Nanobody design against a Pseudomonadaceae carboxyltransferase domain-containing protein

Target sequence: RNHHNSVARDSAFEWFSDKKESKKRCTCAWEWLEKHHLRPHSRQLPISNYNELLMFFDHAALGRHEQKAMIQEIKKRWNRQQFDERNADKKQINVMLSKAVIAKLDELAKQHGLKRAQVIETLVRMEAETSAHLAST

Starting nanobody, numbered sequentially along the chain: EVQLVESGGGVVQPGGSLRLSCVASRITFSSMVMAWYRQTPGNQRDWLATISSRGPTLYADSVKGRFTVSRDNAKNTVYLQMNSLRPEDTALYYCRDNFDDYWGQGTLVTVSS

The predicted pose of the binder on its target:
Amino acid sequence: RNHHNSVARDSAFEWFSDKKESKKRCTCAWEWLEKHHLRPHSRQLPISNYNELLMFFDHAALGRHEQKAMIQEIKKRWNRQQFDERNADKKQINVMLSKAVIAKLDELAKQHGLKRAQVIETLVRMEAETSAHLAST
Amino acid sequence: EVQLVESGGGVVQPGGSLRLSCVASRITFSSMVMAWYRQTPGNQRDWLATISSRGPTLYADSVKGRFTVSRDNAKNTVYLQMNSLRPEDTALYYCRDNFDDYWGQGTLVTVSS
């Protein structure tokens, strides 16, 4: 084993030791390895926690840059999964709005650094709390 | 055990191309994850590229776009196509069976004008 890499390895894997998300992040690593066929062909139990992840990479003895590249790809997979989870409660709607209203929507979006959908959701939530605008129509 | 034999190294001008081969002696080659590394004197081996058993690849930033790893499972062979070679690519090139930690003896690539 190459012992002079132990501190760097511990630092590189710190993201997987997150107190709250560790099991999910380690599961994400295993799913990525399986999808890309980047595990040994011999049968191996899934990585499901931090210690198992460290043992896997310790056994693989990959070069530092190869290991870093794999970790970066695993983090990309994680970020996509988190994005999908945050958006799981959304549905697309199709509506026809006047061009003038769409122009105003775009102005609001630009002014506040938001996407169209974010503006719409914010305004709907505010009206639901306040009933300030729709009550007389 | 696995024996890995690299070949295809030689002397080439900057900007030139070489194709390295690595032949494996094991019938289960099609399930192996193979990688290419290189080493200059006095330095650790540097990872270049990995090819999975089913074909997906991963590259070091220093060679991305210039080097391509591929495999021919019928011939138990992994290849490294090296294009746009630079003097800093001069090194001893190794193939590796990543998860069983077998290495070849290396093939020398020299890039000089």
């Amino acid at each position: 084993r190459n012992h002079h890499n132990s501190v760097a390895r511990d630092s590189a894997f710190e993201w997987f030791s997150d107190k709250k998300e560790s099991k999910k992040r380690c599961t994400c690593a295993w799913e990525w390895l399986e999808k890309h066929h980047l595990r040994p062909h011999s049968r191996q139990l899934p990585i499901s926690n931090y210690n198992e992840l460290l043992m896997f990479f310790d056994h693989a003895a990959l070069g530092r840059h190869e290991q870093k590249a794999m970790i970066q790809e695993i983090k990309k997979r994680w970020n996509r999964q988190q994005f999908d989870e945050r958006n799981a409660d959304k549905k697309q709607i199709n509506v026809m709005l006047s061009k003038a209203v769409i122009a105003k929507l775009d102005e609001l979006a630009k002014q506040h650094g938001l996407k169209r959908a974010q503006v719409i959701e914010t305004l709907v939530r505010m009206e639901a709390e306040t009933s300030a605008h729709l009550a007389s129509t | 055990e696995v024996q890995l034999v690299e070949s295809g190294g030689g002397v080439v001008q900057p900007g030139g191309s070489l194709r390295l081969s690595c032949v494996a002696s094991r019938i289960t080659f099609s399930s192996m994850v193979m990688a290419w590394y290189r080493q200059t004197p006095g330095n650790q081996r540097d990872w270049l590229a990995t090819i999975s058993s089913r074909g997906p690849t991963l590259y070091a930033d220093s060679v991305k776009g210039r080097f391509t790893v591929s495999r021919d499972n019928a011939k138990n062979t992994v290849y490294l196509q090296m294009n746009s070679l630079r003097p800093e690519d001069t090194a001893l090139y190794y193939c590796r069976d990543n998860f069983d930690d077998y290495w070849g003896q290396g093939t020398l690539v020299t890039v000089s004008s």

All structures and binding effects described here were predicted by computation, and none was measured.

Candidate 1. Changing the binder's serine 31 to glutamine in CDR1 and phenylalanine 99 to tryptophan in CDR3 was expected to give a stronger binder than the starting design. Gln31 kept serine's contact with target His41 and added a hydrogen bond to it. Trp99 stayed against target Leu38, Pro40, Phe56 and Ala60, gave up Arg39, and reached Leu62 and Met70. It also hydrogen-bonded to the Leu38 backbone. The larger ring, with an NH that phenylalanine lacks, probably suited this hydrophobic patch, though neither edit was tested alone. Both were carried forward.

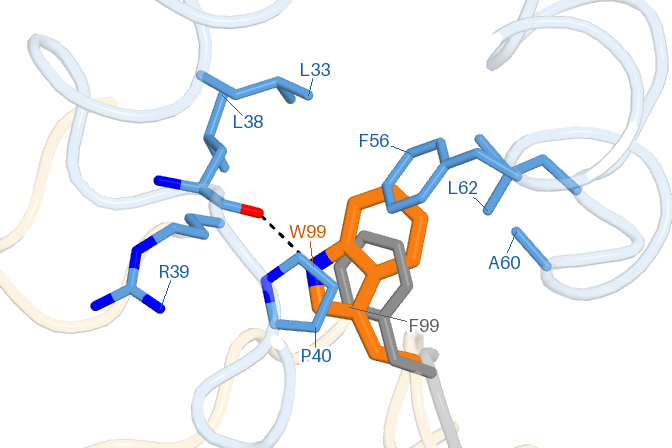
Phenylalanine 99 to tryptophan, with the old side chain in gray, the new one in orange, and target residues including Leu38, Phe56 and Leu62 in blue. Here and below, any dashes link polar atoms that lie close in one sampled model; a bond that most other predictions lack is treated as absent in the text.

Candidate 2. With glutamine 31 to tyrosine in CDR1 and serine 53 to threonine in CDR2, the nanobody was expected to be a stronger binder than the best design so far. Tyr31 lost the hydrogen bond to target His41 but still lay against it. Thr53 retained serine's hydrogen bond to the backbone of target His37 and added one between the two backbones. Branched threonine may have steadied the loop, or the aromatic ring may have suited His41. Both edits were kept.

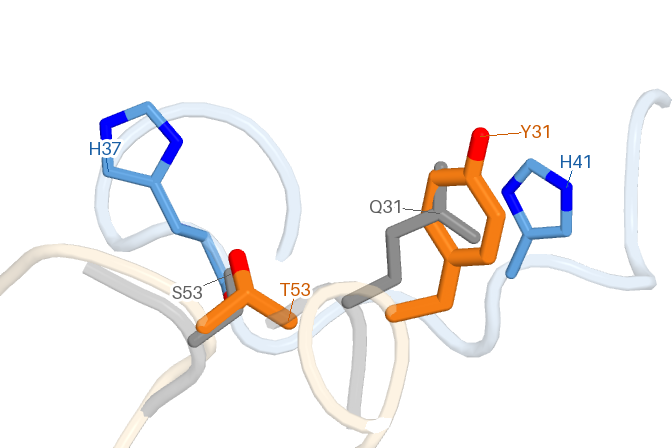
Glutamine 31 to tyrosine and serine 53 to threonine, with target His37 and His41.

Candidate 3. The edits tyrosine 31 to lysine in CDR1 and leucine 58 to glutamine in CDR2 were expected to make a much weaker binder. In candidate 2, Tyr31 had rested on target His41, and Leu58 on target Trp32, Ala69 and Met70. The variant could not be placed reliably, so its contacts were unknown. A polar amide may have matched that hydrophobic surface poorly, but the lysine could also have contributed.

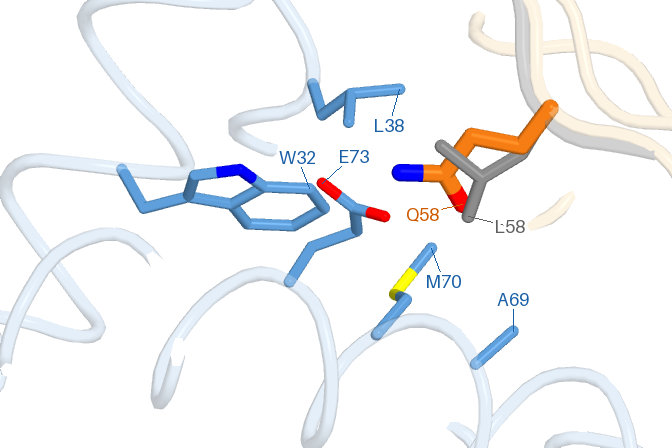
Leucine 58 to glutamine, overlaid on the earlier design's pose, near target Trp32, Ala69 and Met70.

Candidate 4. Two CDR2 edits, glycine 55 to serine and leucine 58 to tryptophan, gave what was expected to be a far weaker binder. Gly55 had made no consistent contact with the target, and no dependable complex emerged to show the new residues' contacts. Tryptophan may have been too bulky for leucine's place beside target Trp32 and Met70, or the loop may have needed glycine's backbone freedom.

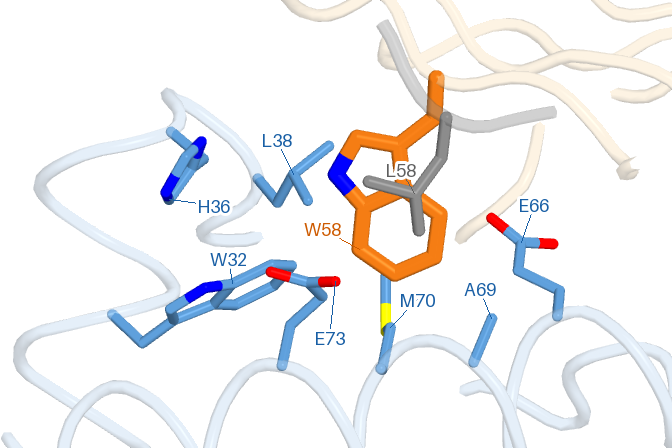
Leucine 58 to tryptophan, with target residues including Trp32, Met70 and Glu73.

Candidate 5. After tyrosine 31 to phenylalanine and leucine 58 to glycine, a much weaker binder was expected. The first edit removed only a hydroxyl from the ring beside target His41, whereas the second removed the whole side chain that had met target Trp32, Ala69 and Met70. Losing leucine seemed the likelier cause, although the edits were not separated and the variant's position on the target was uncertain.

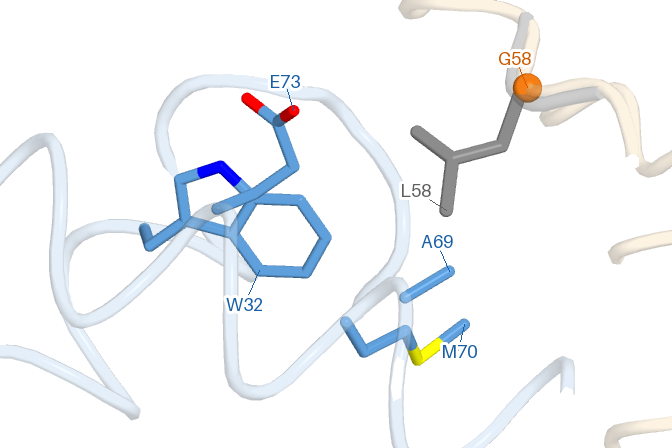
Leucine 58 to glycine, overlaid on the earlier design's pose, with target Trp32, Ala69, Met70 and Glu73.

Candidate 6. Combining tyrosine 31 to serine with tryptophan 99 to leucine was expected to produce a far weaker binder. No trustworthy binding arrangement was found. Serine had already been compatible with target His41 in the starting design, which pointed toward the CDR3 edit. Leucine is hydrophobic, but its side chain could not replace tryptophan's hydrogen bond to the target Leu38 backbone and probably covered less of the surrounding patch.

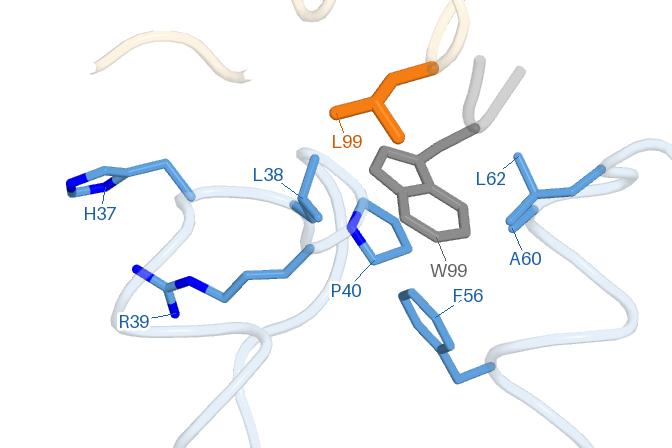
Tryptophan 99 to leucine among target Leu38, Pro40, Phe56, Ala60 and Leu62.

Candidate 7. This candidate carried proline 56 to histidine in CDR2 and tryptophan 99 to alanine in CDR3, and it was expected to be a much weaker binder. Pro56 had only grazed target His36, while Trp99 had contacted target Leu33, Leu38, Pro40, Phe56, Ala60, Leu62 and Met70. The new complex was too uncertain to interpret. Alanine's methyl group presumably left most of that surface uncovered, though a cost from histidine could not be excluded.

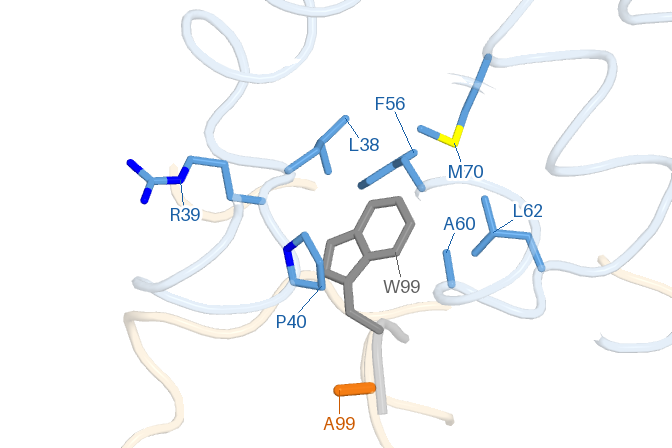
Tryptophan 99 to alanine, with target residues including Leu38, Phe56, Leu62 and Met70.

Candidate 8. Changing threonine 53 to glycine in CDR2 and asparagine 98 to threonine in CDR3 was expected to yield a far weaker binder. Thr53 had hydrogen-bonded to the backbone of target His37, and Asn98 to target Glu66. The modelling did not settle on a placement for the variant. Glycine may have loosened the loop, and threonine's hydroxyl may have fallen short of where the asparagine amide had reached.

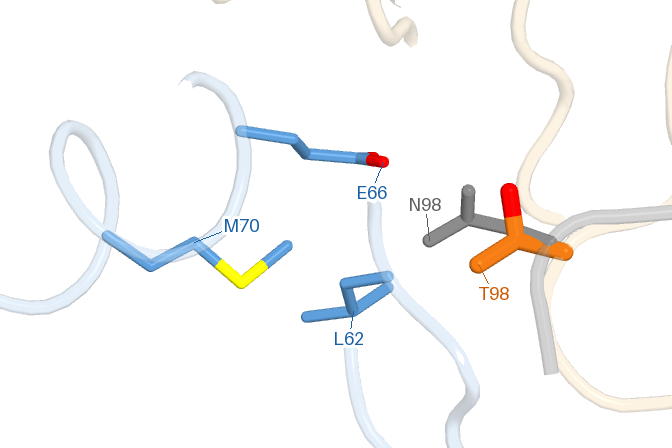
Asparagine 98 to threonine near target Leu62, Glu66 and Met70.

Candidate 9. The single CDR2 edit proline 56 to valine was expected to make a weaker binder. Valine, like proline, only brushed target His36. Elsewhere, binder Trp99 gained contact with target Arg39 and lost it with target Leu33. These small differences did not clearly explain the decline. Candidate 2 remained the best design so far.

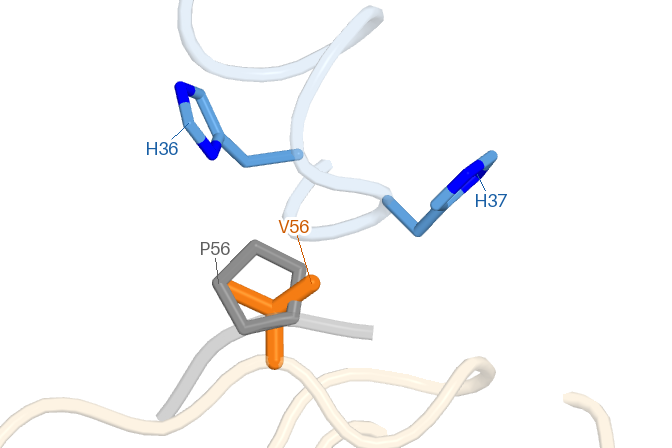
Proline 56 to valine beside target His36 and His37.

Candidate 10. With serine 52 to tyrosine and arginine 54 to leucine, both in CDR2, a much weaker binder was expected. Ser52 had sat against target His37 and Leu38, and Arg54 against His37. Their replacements could not be located with confidence. A tyrosine ring may have crowded a space suited to serine, while leucine removed a long, charged side chain that may have fitted better alongside the histidine.

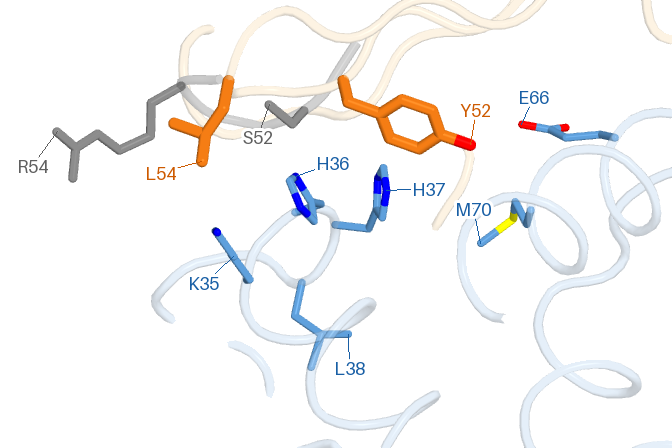
Serine 52 to tyrosine and arginine 54 to leucine, with target residues including His36, His37 and Leu38.

Candidate 11. The single CDR2 edit proline 56 to tyrosine was expected to make a stronger binder. Where proline had hardly reached target His36, tyrosine lay against target Trp32, His36 and Leu38. Its broad ring probably spanned a gap to these aromatic and hydrophobic side chains that neither proline nor valine could bridge. Binder Trp99 lost its contact with target Leu33, as in candidate 9, which suggested that this contact was dispensable. Tyr56 was carried forward, making this the best design so far.

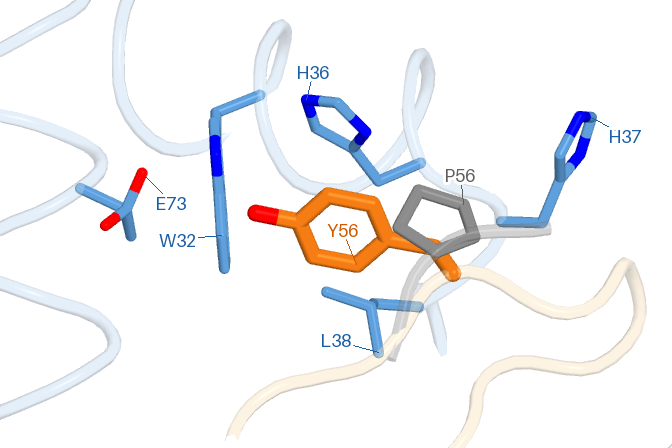
Proline 56 to tyrosine, with target residues including Trp32, His36 and Leu38.

Candidate 12. Pairing threonine 53 to asparagine with tyrosine 56 to phenylalanine in CDR2 was expected to give a weaker binder than candidate 11. The binder's Phe56 preserved the contacts with target Trp32, His36 and Leu38, and its Asn98 gained one with target Leu62. Asn53, however, only skimmed target His37, without threonine's hydrogen bonds to that backbone. This loss was the more visible explanation, although the missing tyrosine hydroxyl was not tested separately.

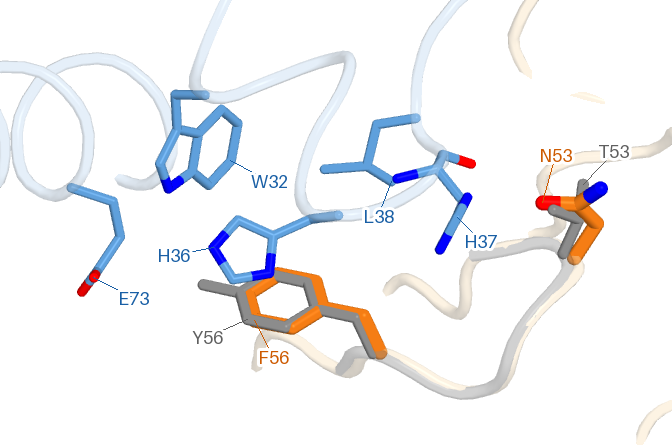
Tyrosine 56 to phenylalanine and threonine 53 to asparagine near target Trp32, His36, His37 and Leu38.

Candidate 13. At the same positions, threonine 53 to histidine and tyrosine 56 to arginine were expected to produce a far weaker binder. Threonine had held the backbone of target His37 and tyrosine had covered target Trp32, His36 and Leu38, but no reliable structure showed what replaced those contacts. Histidine may have been too large so near the backbone, and flexible, charged arginine may have substituted poorly for an aromatic ring.

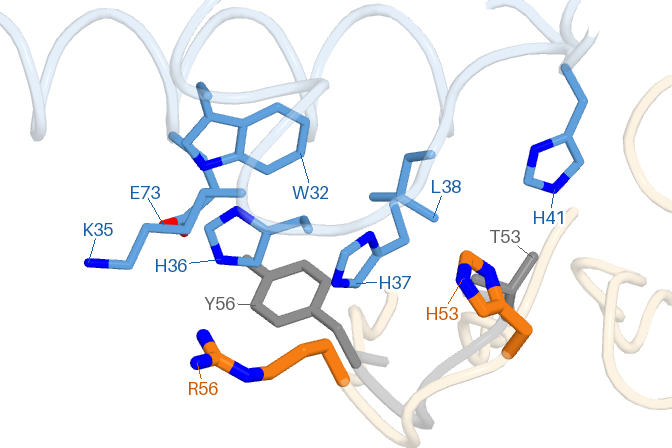
Tyrosine 56 to arginine and threonine 53 to histidine, with target residues including Trp32, His36 and His37.

Candidate 14. On its own, alanine 35 to lysine in CDR1 was expected to make a much weaker binder. Alanine had scarcely met target Glu66, whereas lysine pressed against it and formed a salt bridge. The nanobody also shifted on the target. Its Asp61 gained a salt bridge with target Lys68 and its Trp99 reached target His41, but its Tyr31 left His41 and its Tyr37 lost both packing and a backbone hydrogen bond with target Gly63. Making room for lysine apparently cost more than the new charge pairs returned.

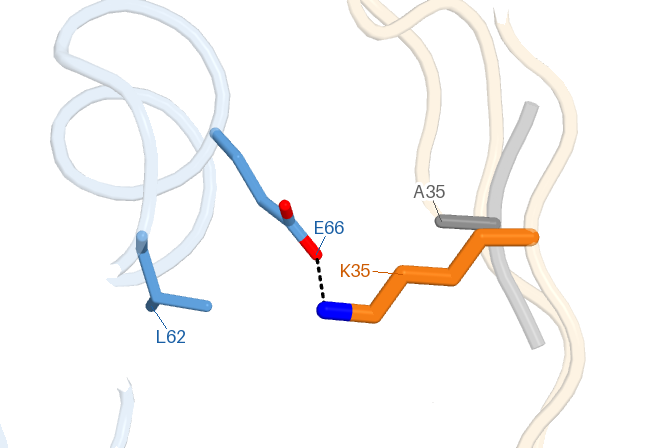
Alanine 35 to lysine beside target Leu62 and Glu66.

Candidate 15. A nanobody with threonine 50 to histidine in CDR2 was expected to be a far weaker binder. Histidine kept the hydrogen bond to target Glu66 and added contacts with target Leu38 and Met70, while binder Asn98 reached target Leu62. Binder Tyr56, however, lost target Trp32 and Leu38 and met His37 instead. The larger side chain at position 50 may have displaced Tyr56 from more useful packing.

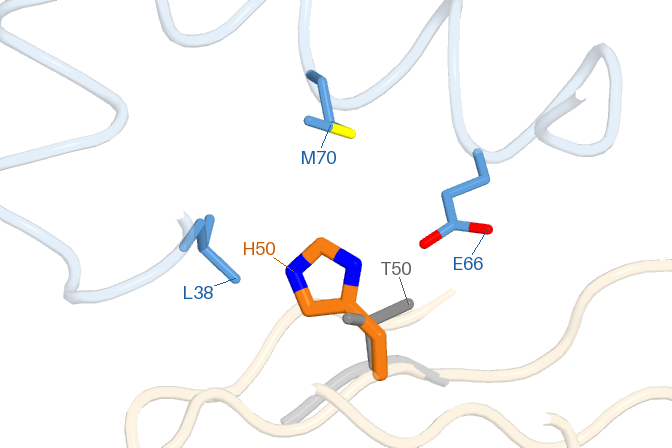
Threonine 50 to histidine among target Leu38, Glu66 and Met70.

Candidate 16. Two CDR1 edits, valine 33 to leucine and alanine 35 to asparagine, were expected to give a much weaker binder. Val33 had rested on target Leu38, and Ala35 had lain just within reach of target Glu66. The variant's binding geometry remained unresolved. Both edits added bulk, so crowding was a plausible cause, consistent with the shift seen for lysine at position 35.

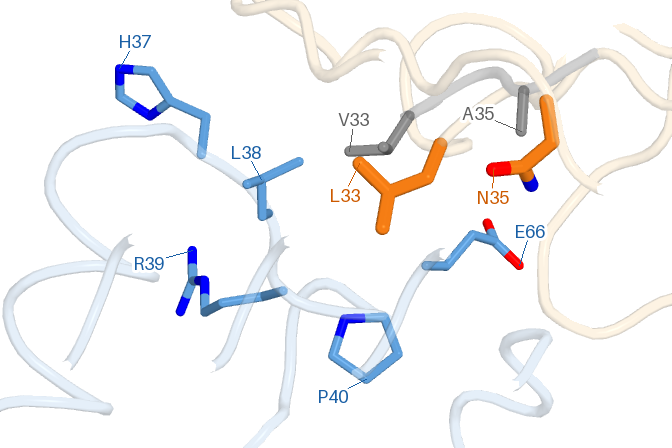
Valine 33 to leucine and alanine 35 to asparagine, with target residues including Leu38 and Glu66.

The best design overall was candidate 11, which had a confidently modelled interface and was expected to be a much stronger binder than the start. Its net edits were serine 31 to tyrosine, serine 53 to threonine, proline 56 to tyrosine and phenylalanine 99 to tryptophan.

Final sequence: EVQLVESGGGVVQPGGSLRLSCVASRITFSYMVMAWYRQTPGNQRDWLATISTRGYTLYADSVKGRFTVSRDNAKNTVYLQMNSLRPEDTALYYCRDNWDDYWGQGTLVTVSS

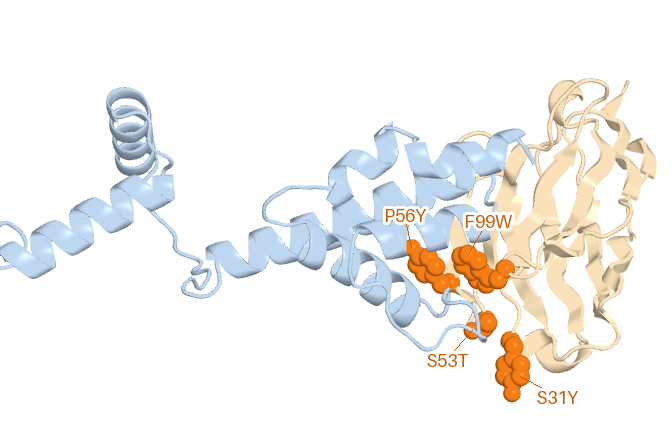
The whole final complex, with the target in pale blue, the binder in pale orange and the side chains that differ from the start as orange spheres.

Against this target, the predictions favored large aromatic side chains at two binder positions near target Leu38. Trp99 hydrogen-bonded to that residue's backbone and covered target Pro40, Phe56, Ala60 and Leu62, while Tyr56 met target Trp32 and His36. The favored design also had a medium-sized hydrophobic leucine at position 58 against target Trp32, Met70 and Glu73, and tyrosine at position 31 against target His41, though these positions were only edited alongside others.

For polar contacts, the predictions favored keeping the binder's compact Ser52 and Thr53 at the backbone of target His36 and His37, and its Thr50 and Asn98 at target Glu66. Binder Tyr37, Trp47 and Arg96, which were never edited, supported the interface along the target stretch from Ala60 to Ala69. The predictions went against candidates that shrank Trp99, replaced Leu58 or Thr53, or added bulk at binder positions 33, 35, 50 or 52. Even a new salt bridge or extra packing was disfavored when it came with a shifted nanobody or a displaced Tyr56.